# Antibody Fv variants against BolA

The target is the bacterial cell division protein BolA.

Target sequence: MTADNIRQKLEEAFKPELIEIIDHSAAHAGHAGNKGGGHFHVTLVSTQFEGKSLVQRHQLVYQALGDMMKDEIHALGINALTPSENS

Starting Fv, numbered sequentially along each chain: VH: QVQLQQSGPRLVRPSQTLSLTCAISGDSINSKDYLWSWIRQSPSRGLEWLGRTTFFKSWENDYAVSVKSRITVNPDTSRNQFTLQLNSVTPEDTALYYCARHTFVNGYIHSDFAYWGQGTLVTVSS VL: QSALTQPASVSGSPGQSITISCTGTSSDVRRYISISWYQQHPDKAPKVLLYEVDERPSGVSSRFSGSKSGNTASLTISGLQAEDQADYHCSSLIFTYTVVFGGGTKLTVL

This is the structural model for those sequences.
């Protein structure tokens, strides 16, 4: 399952205090440009985002997902927070 | 309706600082759904993205590598505008300069520049 | 400097369909996060036609459609009209989260 693979990679990379993954693929079925990829939204809370800009946090997540961004993930929403930002 | 209105000088001498302003109406500059960019266009390089400012917990800037050492993009929330400062200009910086807005929607950054300023042709010449 | 390659010009007759290509110089498709297309008439700012490959903003005609295969994106204009004569630019958000534009394509409607 793509969501399980996303979870595994993000847990390995960030060791998050909180991780939530929402699969929006059914709600986006028939979305133009969708060629077999899924639509996901992830919320992560991790100290690994401390001192990181919005763009840097997104790059870290994209790097952690690697080749999944080629085929398995068509669109990815990212809410990447530090523990203090989550309180 | 969002509108972007540019202002600033059209002639700048080499080695000086190019300064342009983009005033925003119909939306707030510090909305977290938007990114505010400067883009220029010249016959030799076509369209060239220079940099942006965005509000994410605080103001953050990202710049093109080609201008990173010379560029500053500053938000001004009290006037609902943002500025471009490009230092140490040369004739190679002669271009039509645009401000533009693109979106940060559902947690990802788009290159969907839907709103553009009217453009300012800046000539860098002695 | 452009990481995107477009043909310099294309032409077509009214009523025909034409396609403009936009090819990344890198074969690694992960470098190109988000593809968009812009129409630009003389002395006007660019107007977004498509983003995320094939998403049309409100108010953009369905005559404009997009697709992507590998590192090549395509803009198709069907039912060509005289007012479609313009410059067309592709753009991508790339893996460093900076933006690049193709060199542009001049469309002539004959």
């Amino acid at each position: 399952m793509t969501a399980d693979n996303i979870r595994q990679k993000l847990e390995e990379a960030f060791k998050p205090e909180l991780i939530e993954i929402i699969d929006h693929s059914a709600a986006h079925a028939g979305h133009a440009g969708n060629k077999g990829g899924g639509h996901f939204h992830v919320t992560l809370v991790s100290t690994q985002f401390e001192g990181k800009s919005l763009v840097q946090r997104h790059q870290l997540v994209y790097q952690a997902l690697g080749d999944m961004m080629k085929d398995e993930i068509h669109a990815l929403g990212i809410n990447a927070l530090t523990p203090s930002e989550n309180s | 309706q969002v509108q972007l209105q540019q202002s600033g000088p059209r002639l700048v001498r080499p080695s000086q600082t190019l300064s342009l302003t983009c005033a925003i109406s119909g939306d707030s500059i510090n909305s977290k759904d938007y990114l505010w960019s400067w883009i220029r266009q010249s016959p030799s390089r076509g369209l060239e993205w220079l940099g942006r400012t965005t509000f994410f917990k605080s103001w953050e800037n990202d710049y093109a590598v080609s201008v990173k050492s010379r560029i500053t993009v500053n938000p001004d929330t009290s006037r609902n505008q943002f500025t471009l400062q490009l230092n140490s200009v040369t004739p190679e910086d002669t271009a039509l300069y645009y401000c533009a807005r693109h979106t940060f929607v559902n947690g990802y950054i788009h290159s969907d520049f839907a709103y553009w300023g009217q453009g300012t042709l800046v000539t860098v010449s002695s | 400097q452009s990481a995107l390659t477009q043909p310099a010009s294309v032409s077509g007759s009214p009523g025909q369909s034409i396609t403009i290509s936009c090819t990344g110089t890198s074969s690694d498709v992960r470098r190109y996060i988000s593809i968009s297309w812009y129409q630009q008439h003389p002395d006007k700012a660019p107007k977004v036609l498509l983003y995320e490959v094939d998403e049309r903003p409100s108010g953009v005609s369905s005559r404009f459609s997009g697709s992507k295969s590998g590192n090549t994106a395509s803009l198709t204009i069907s039912g060509l009209q005289a007012e479609d004569q313009a410059d067309y630019h592709c753009s991508s958000l790339i893996f460093t989260y900076t933006v690049v534009f193709g060199g542009g394509t001049k469309l002539t409607v004959l």

All structures and binding effects here are computed, not measured.

## Heavy-chain Glu60 to Gln

Does glutamine in place of heavy-chain Glu60 favour binding or disfavour it?

Prediction: Disfavours it. This CDR-H2 replacement removes a negative charge, but neither antibody can be placed reliably on BolA, so contacts cannot explain the result. The starting Fv remains the working design.

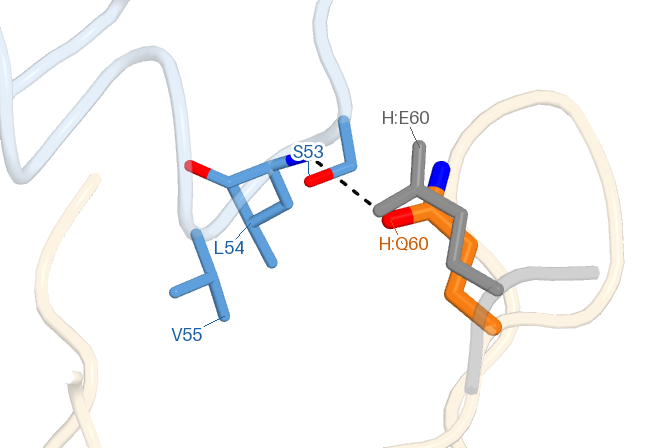
Glutamine (orange) in place of heavy-chain Glu60 (gray), with BolA Ser53, Leu54 and Val55 (blue). Here and below, any dashes link polar atoms that lie close in one sampled model; a bond that most other predictions lack is treated as absent in the text.

## Heavy-chain Phe104 to Tyr

If I introduce tyrosine in place of heavy-chain Phe104, does binding go down?

Prediction: No, it goes up sharply. The previously uncertain complex now has a defined arrangement. In CDR-H3, Tyr104 rests against BolA's helical Leu54 and hydrogen-bonds to the backbone of its strand residue Ile78. Tyrosine adds only a hydroxyl, which probably anchors the loop to the strand while the ring covers the leucine. This candidate becomes the working design.

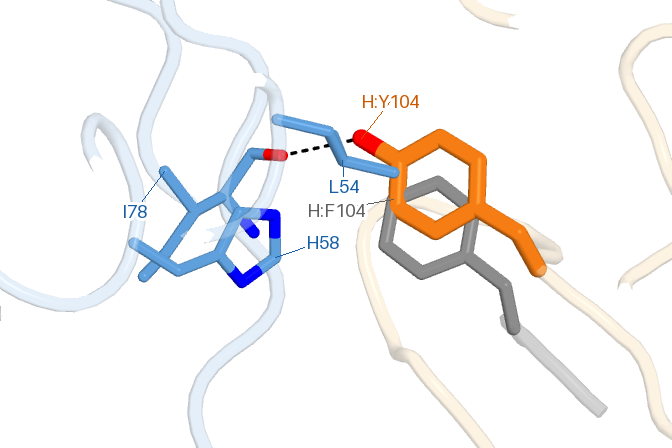
Tyrosine in place of heavy-chain Phe104, with BolA Leu54, His58 and Ile78.

## Light-chain Asp28 to Ser

Does serine in place of light-chain Asp28 hurt binding?

Prediction: Yes, it hurts. Asp28, in CDR-L1, only grazes BolA Lys70, and serine makes no lasting contact. Elsewhere in the light chain, Tyr97 gains a hydrogen bond to BolA His58, but Arg30 leaves BolA Met69 and Phe95 loses its backbone hydrogen bond to BolA Gln59. The aspartate may help position the surrounding loops, and it stays.

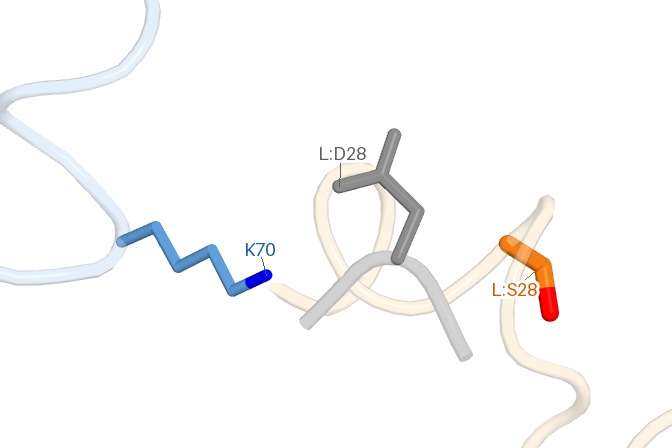
Serine in place of light-chain Asp28, with BolA Lys70.

## Heavy-chain Phe56 to Tyr and Tyr104 to Phe; light-chain Tyr97 to Gly

Does this combination strengthen or weaken the complex?

Prediction: Weakens it greatly. No reliable arrangement remains. In the working design, heavy-chain Phe56 lies against BolA Leu54 and Arg57, while light-chain Tyr97, in CDR-L3, covers Val55, His58, Gln59 and Tyr62 on the same BolA helix. Glycine cannot fill that space, and heavy-chain Phe104 lacks the hydroxyl, but the individual costs cannot be separated.

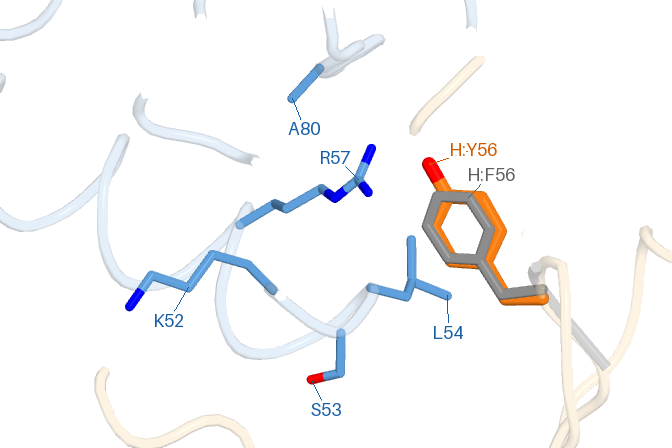
Tyrosine in place of heavy-chain Phe56, with BolA Ser53, Leu54 and Arg57.

## Heavy-chain Tyr104 to Phe; light-chain Asp54 to Ser and Ile94 to Thr

Do these replacements favour binding or disfavour it?

Prediction: They strongly disfavour it. The candidate has no dependable placement on BolA. In the working design's light chain, Asp54 merely brushes BolA Ala32 and Ile94 makes no consistent contact. Losing the heavy-chain hydroxyl that reaches BolA Ile78 is therefore the likeliest cause.

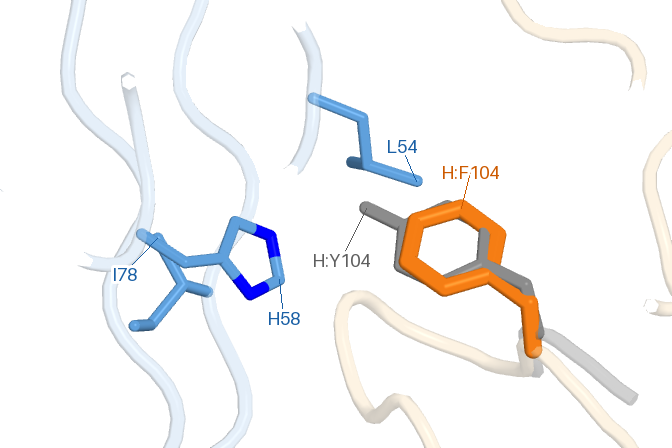
Phenylalanine in place of heavy-chain Tyr104, with BolA Leu54, His58 and Ile78.

## Heavy-chain Gly107 to Ser and Tyr108 to Asn; light-chain Arg30 to Tyr

If I introduce these together, does binding go down?

Prediction: No, it holds about steady. Heavy-chain Ser107 keeps glycine's backbone-to-backbone hydrogen bond with BolA Ile78, adding a bond to BolA His41 and packing along the strands. Heavy-chain Asn108 gives up tyrosine's packing on BolA Ala75, Leu76 and Gly77, and bonds to the backbone of Leu76 instead of Gly77.

Light-chain Tyr30 still meets BolA Met69 and Lys70, shedding both arginine's salt bridge to BolA Asp67 and its like-charge encounter with Lys70. Gains and losses may cancel, and the working design is unchanged.

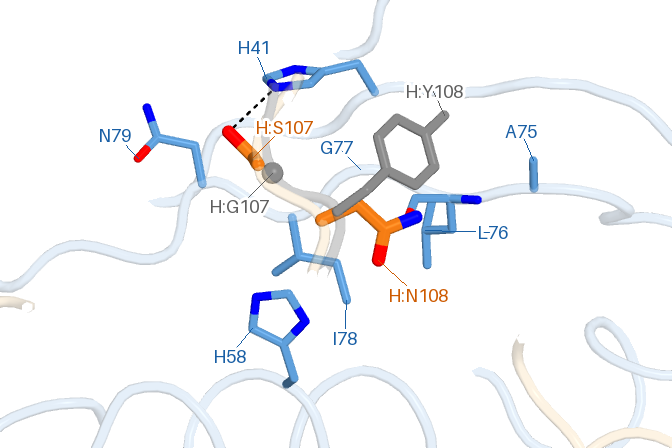
Serine and asparagine in place of heavy-chain Gly107 and Tyr108, with BolA His41 and Ala75 through Asn79.

## Light-chain Ile33 to Asn, Asp54 to Ser and Thr96 to Asp

Does this set of polar replacements hurt binding?

Prediction: Yes, it hurts. Asn33 trades isoleucine's packing on BolA Tyr62 for contact with BolA His74, including a hydrogen bond to its backbone. Ser54 bonds to the backbone of BolA Ala32, while Asp96, like threonine, only skims the target. Light-chain Arg30 loses its hold on BolA Asp67 and Met69. New hydrogen bonds, here and elsewhere, apparently cannot repay the lost packing and salt bridge.

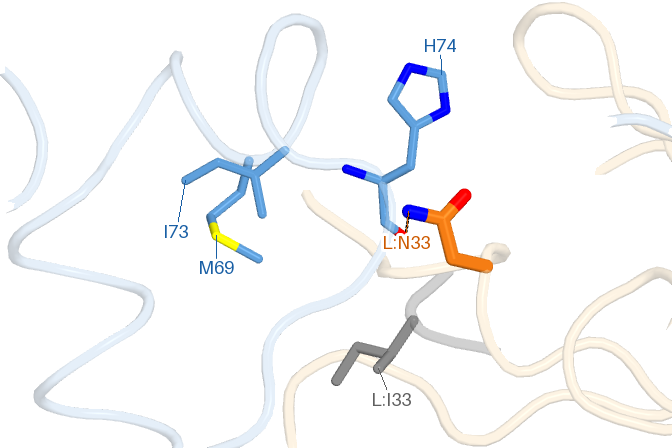
Asparagine in place of light-chain Ile33, with BolA Met69, Ile73 and His74, the old binder overlaid on the new pose.

## Heavy-chain Thr103 to Ser and Ile109 to Lys; light-chain Phe95 to Tyr

Does this trio strengthen or weaken the complex?

Prediction: Weakens it severely. Heavy-chain Ile109 sits against BolA Leu54 and His58, whereas lysine finds no stable partner, and neither residue at 103 has one. Light-chain Tyr95 loses the backbone bond to BolA Gln59. The antibody shifts, breaking heavy-chain Gly107's pairing with BolA Ile78. A charge at a hydrophobic contact is a plausible cause, though it is not tested alone.

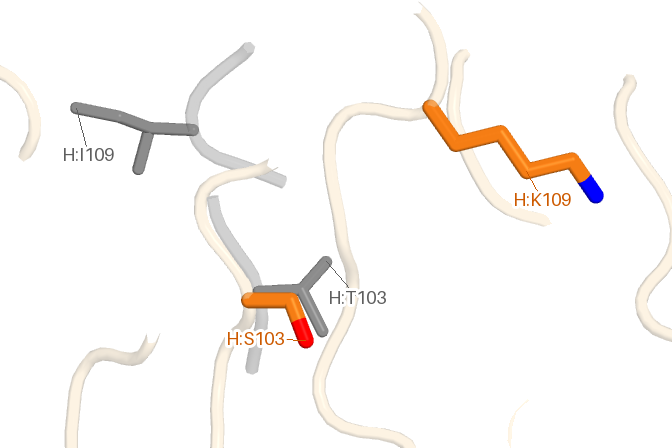
Lysine and serine in place of heavy-chain Ile109 and Thr103, the old binder overlaid on the new pose, with no BolA residue close enough to draw.

## Heavy-chain Tyr108 to Phe; light-chain Asp54 to Leu and Tyr97 to Thr

Does this candidate favour binding or disfavour it?

Prediction: Disfavours it heavily. Heavy-chain Phe108 preserves the ring's packing but loses the hydrogen bond to BolA Gly77. In the light chain, Leu54 just grazes BolA His31, the shorter Thr97 no longer reaches BolA His58 or Tyr62, and Phe95 loses its backbone bond. A looser grip on both strand and helix may explain the drop.

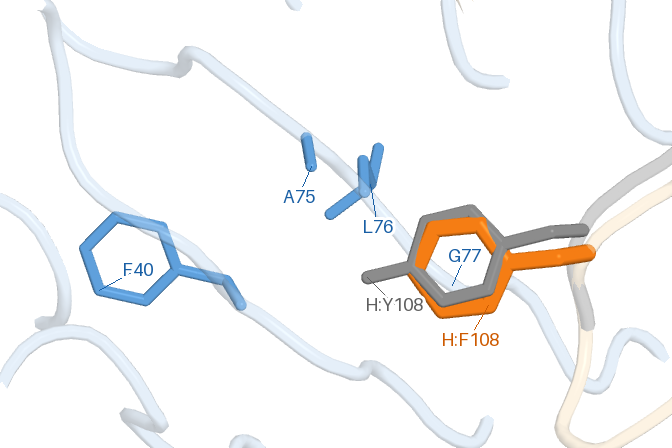
Phenylalanine in place of heavy-chain Tyr108, with BolA Phe40, Ala75, Leu76 and Gly77.

## Heavy-chain Gly107 to His; light-chain Asp28 to Val and Asp54 to Leu

If I make these replacements, does binding go down?

Prediction: Yes, it drops steeply. No trustworthy pose emerges. Both light-chain aspartates make only glancing contacts in the working design, whereas heavy-chain Gly107 pairs directly with BolA's backbone. Histidine may be too bulky where serine fits, although losing Asp28 could also contribute.

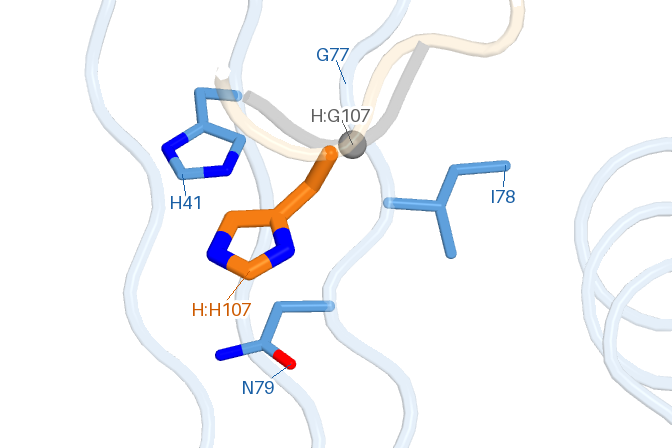
Histidine in place of heavy-chain Gly107, with BolA His41, Gly77, Ile78 and Asn79.

## Heavy-chain Phe56 to Leu

Does leucine in place of heavy-chain Phe56 hurt binding?

Prediction: Yes, it hurts badly. This CDR-H2 replacement alone leaves the antibody without a reliable placement. Leucine is also hydrophobic, so the contact with BolA Leu54 and Arg57 seems to depend on phenylalanine's broad, flat ring.

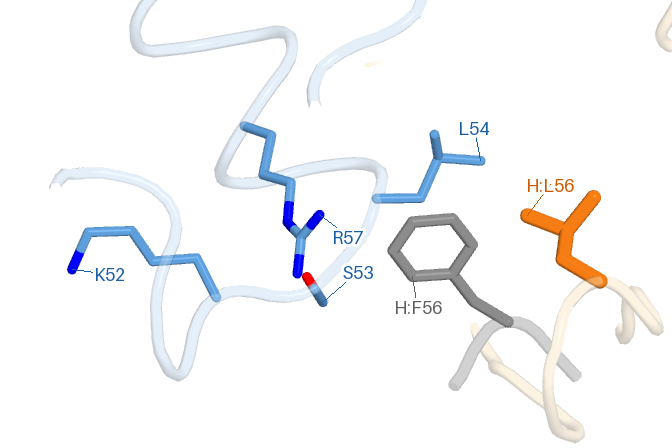
Leucine in place of heavy-chain Phe56, with BolA Lys52, Ser53, Leu54 and Arg57.

## Heavy-chain Glu60 to Gln and Tyr108 to Leu; light-chain Phe95 to Ser

Do these replacements strengthen or weaken the complex?

Prediction: They weaken it greatly. The arrangement becomes uncertain. In the working design, heavy-chain Glu60 touches BolA Ser53 and hydrogen-bonds to the backbone of BolA Leu54. This is the start of a helix, where negative charge is often favourable. Losing that charge may matter, but two aromatic rings disappear with it.

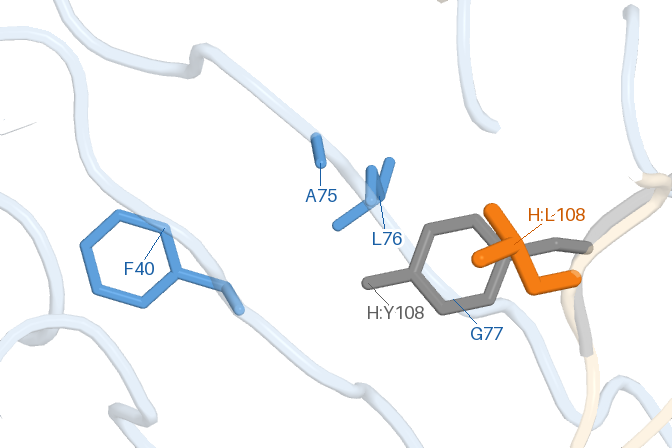
Leucine in place of heavy-chain Tyr108, with BolA Phe40, Ala75, Leu76 and Gly77.

## Heavy-chain Tyr108 to Phe; light-chain Phe95 to Met and Tyr97 to Asn

Does this combination favour binding or disfavour it?

Prediction: Strongly disfavours it. The new contacts cannot be read with confidence. Once again, removing the heavy-chain Tyr108 hydroxyl and the light-chain Tyr97 ring together accompanies a large decline, suggesting that at least one matters.

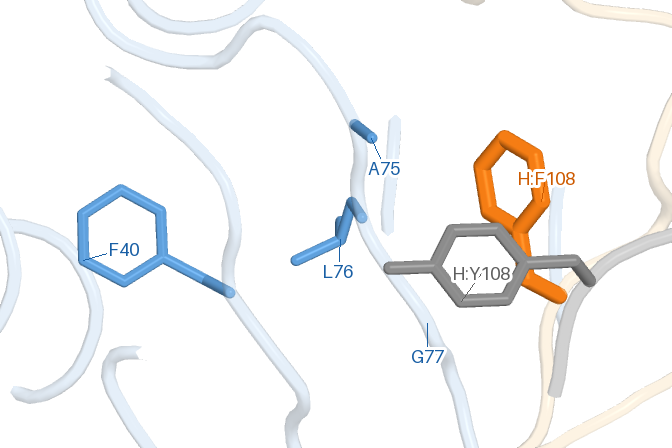
Phenylalanine in place of heavy-chain Tyr108, beside BolA Phe40 and Ala75 through Gly77.

## Heavy-chain Tyr104 to His

If I introduce histidine in place of heavy-chain Tyr104, does binding go down?

Prediction: Yes, it drops sharply. The complex loses its defined pose. Histidine can form hydrogen bonds, but is probably too short to cover BolA Leu54 while reaching BolA Ile78.

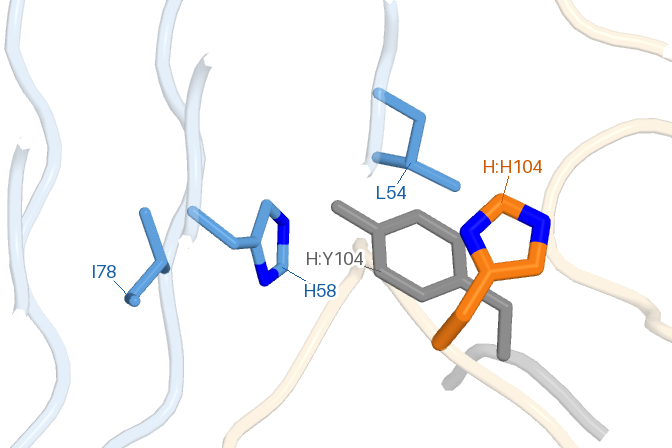
Histidine in place of heavy-chain Tyr104, with BolA Leu54, His58 and Ile78.

## Heavy-chain Tyr104 to Trp

Does tryptophan in place of heavy-chain Tyr104 hurt binding?

Prediction: Yes, it hurts a great deal. Tryptophan still rests on BolA Leu54 but makes no bond to BolA Ile78. Heavy-chain Tyr108 also loses its bond to BolA Gly77, and light-chain Arg30 leaves BolA Met69. Alongside phenylalanine and histidine, this suggests that the site needs a precisely placed hydroxyl as well as a ring.

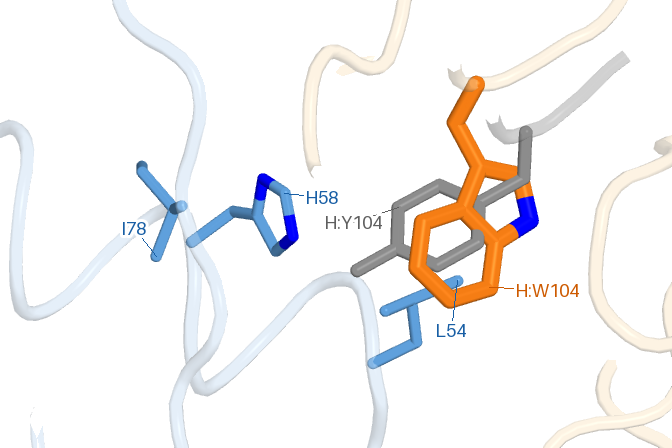
Tryptophan in place of heavy-chain Tyr104, with BolA Leu54, His58 and Ile78.

## Heavy-chain Lys57 to Phe; light-chain Asp54 to Tyr and Tyr97 to Phe

Do these aromatic replacements strengthen or weaken the complex?

Prediction: They strengthen it. Heavy-chain Phe57 keeps lysine's contact with BolA Glu85 and adds BolA Leu81. In CDR-L2, where aspartate hardly reaches the target, light-chain Tyr54 nestles against BolA His31, Gly33, Asn34 and His74, hydrogen-bonding to BolA His39 and His74. Light-chain Phe97 covers the same helical patch as tyrosine, although nearby Phe95 loses its backbone bond.

Tyr54 shows the largest change in contacts, but no candidate isolates its effect. All three replacements enter the working design.

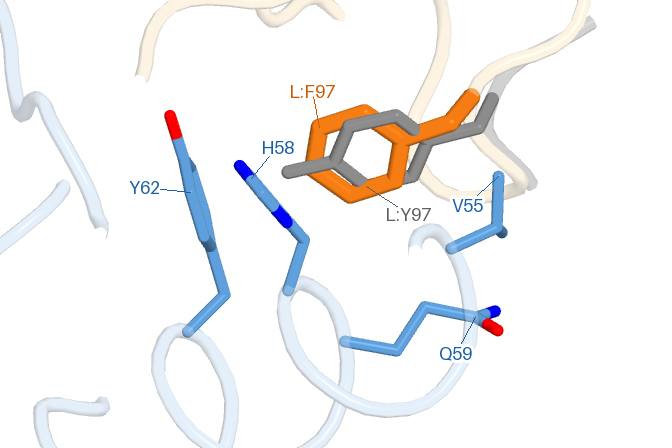
Phenylalanine in place of light-chain Tyr97, with BolA Val55, His58, Gln59 and Tyr62.

## What BolA wants from a binder

The best design carries heavy-chain Phe57 and Tyr104 with light-chain Tyr54 and Phe97. Its interface is confidently modelled, and its predicted binding is far better than the starting Fv's.

Final sequence: VH: QVQLQQSGPRLVRPSQTLSLTCAISGDSINSKDYLWSWIRQSPSRGLEWLGRTTFFFSWENDYAVSVKSRITVNPDTSRNQFTLQLNSVTPEDTALYYCARHTYVNGYIHSDFAYWGQGTLVTVSS VL: QSALTQPASVSGSPGQSITISCTGTSSDVRRYISISWYQQHPDKAPKVLLYEVYERPSGVSSRFSGSKSGNTASLTISGLQAEDQADYHCSSLIFTFTVVFGGGTKLTVL

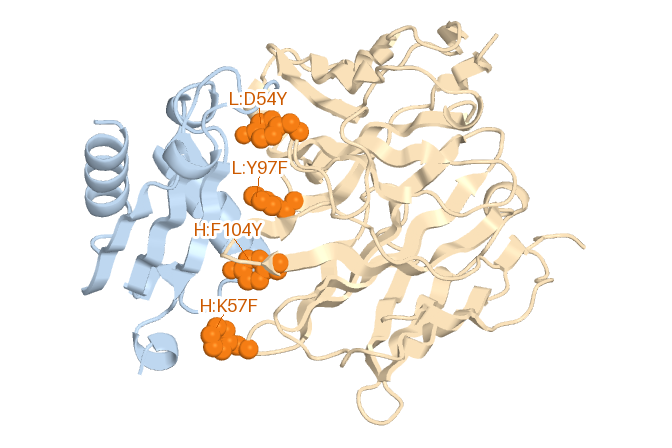
The final complex, with BolA pale blue, the antibody pale orange and side chains that differ from the start as orange spheres.

The predictions favour a binder that grips both BolA's Leu54 helix and its Ile78 strand. In the heavy chain, single replacements give the clearest evidence: tyrosine at 104 to bridge the two, phenylalanine at 56 against the helix, and glutamate at 60 by its start. Combined replacements more tentatively support a small residue at 107, a hydrogen-bonding side chain at 108, and hydrophobic ones at 57 and 109.

In the light chain, the predictions favour keeping Asp28 and, less certainly, Ile33 against BolA Tyr62, an aromatic ring at 97 along the helix, and tyrosine at 54 among BolA's histidines.

They argue against other rings at heavy-chain 104 and leucine at heavy-chain 56. Bulk at heavy-chain 107, charge at heavy-chain 109 and small residues at light-chain 97 also look best avoided.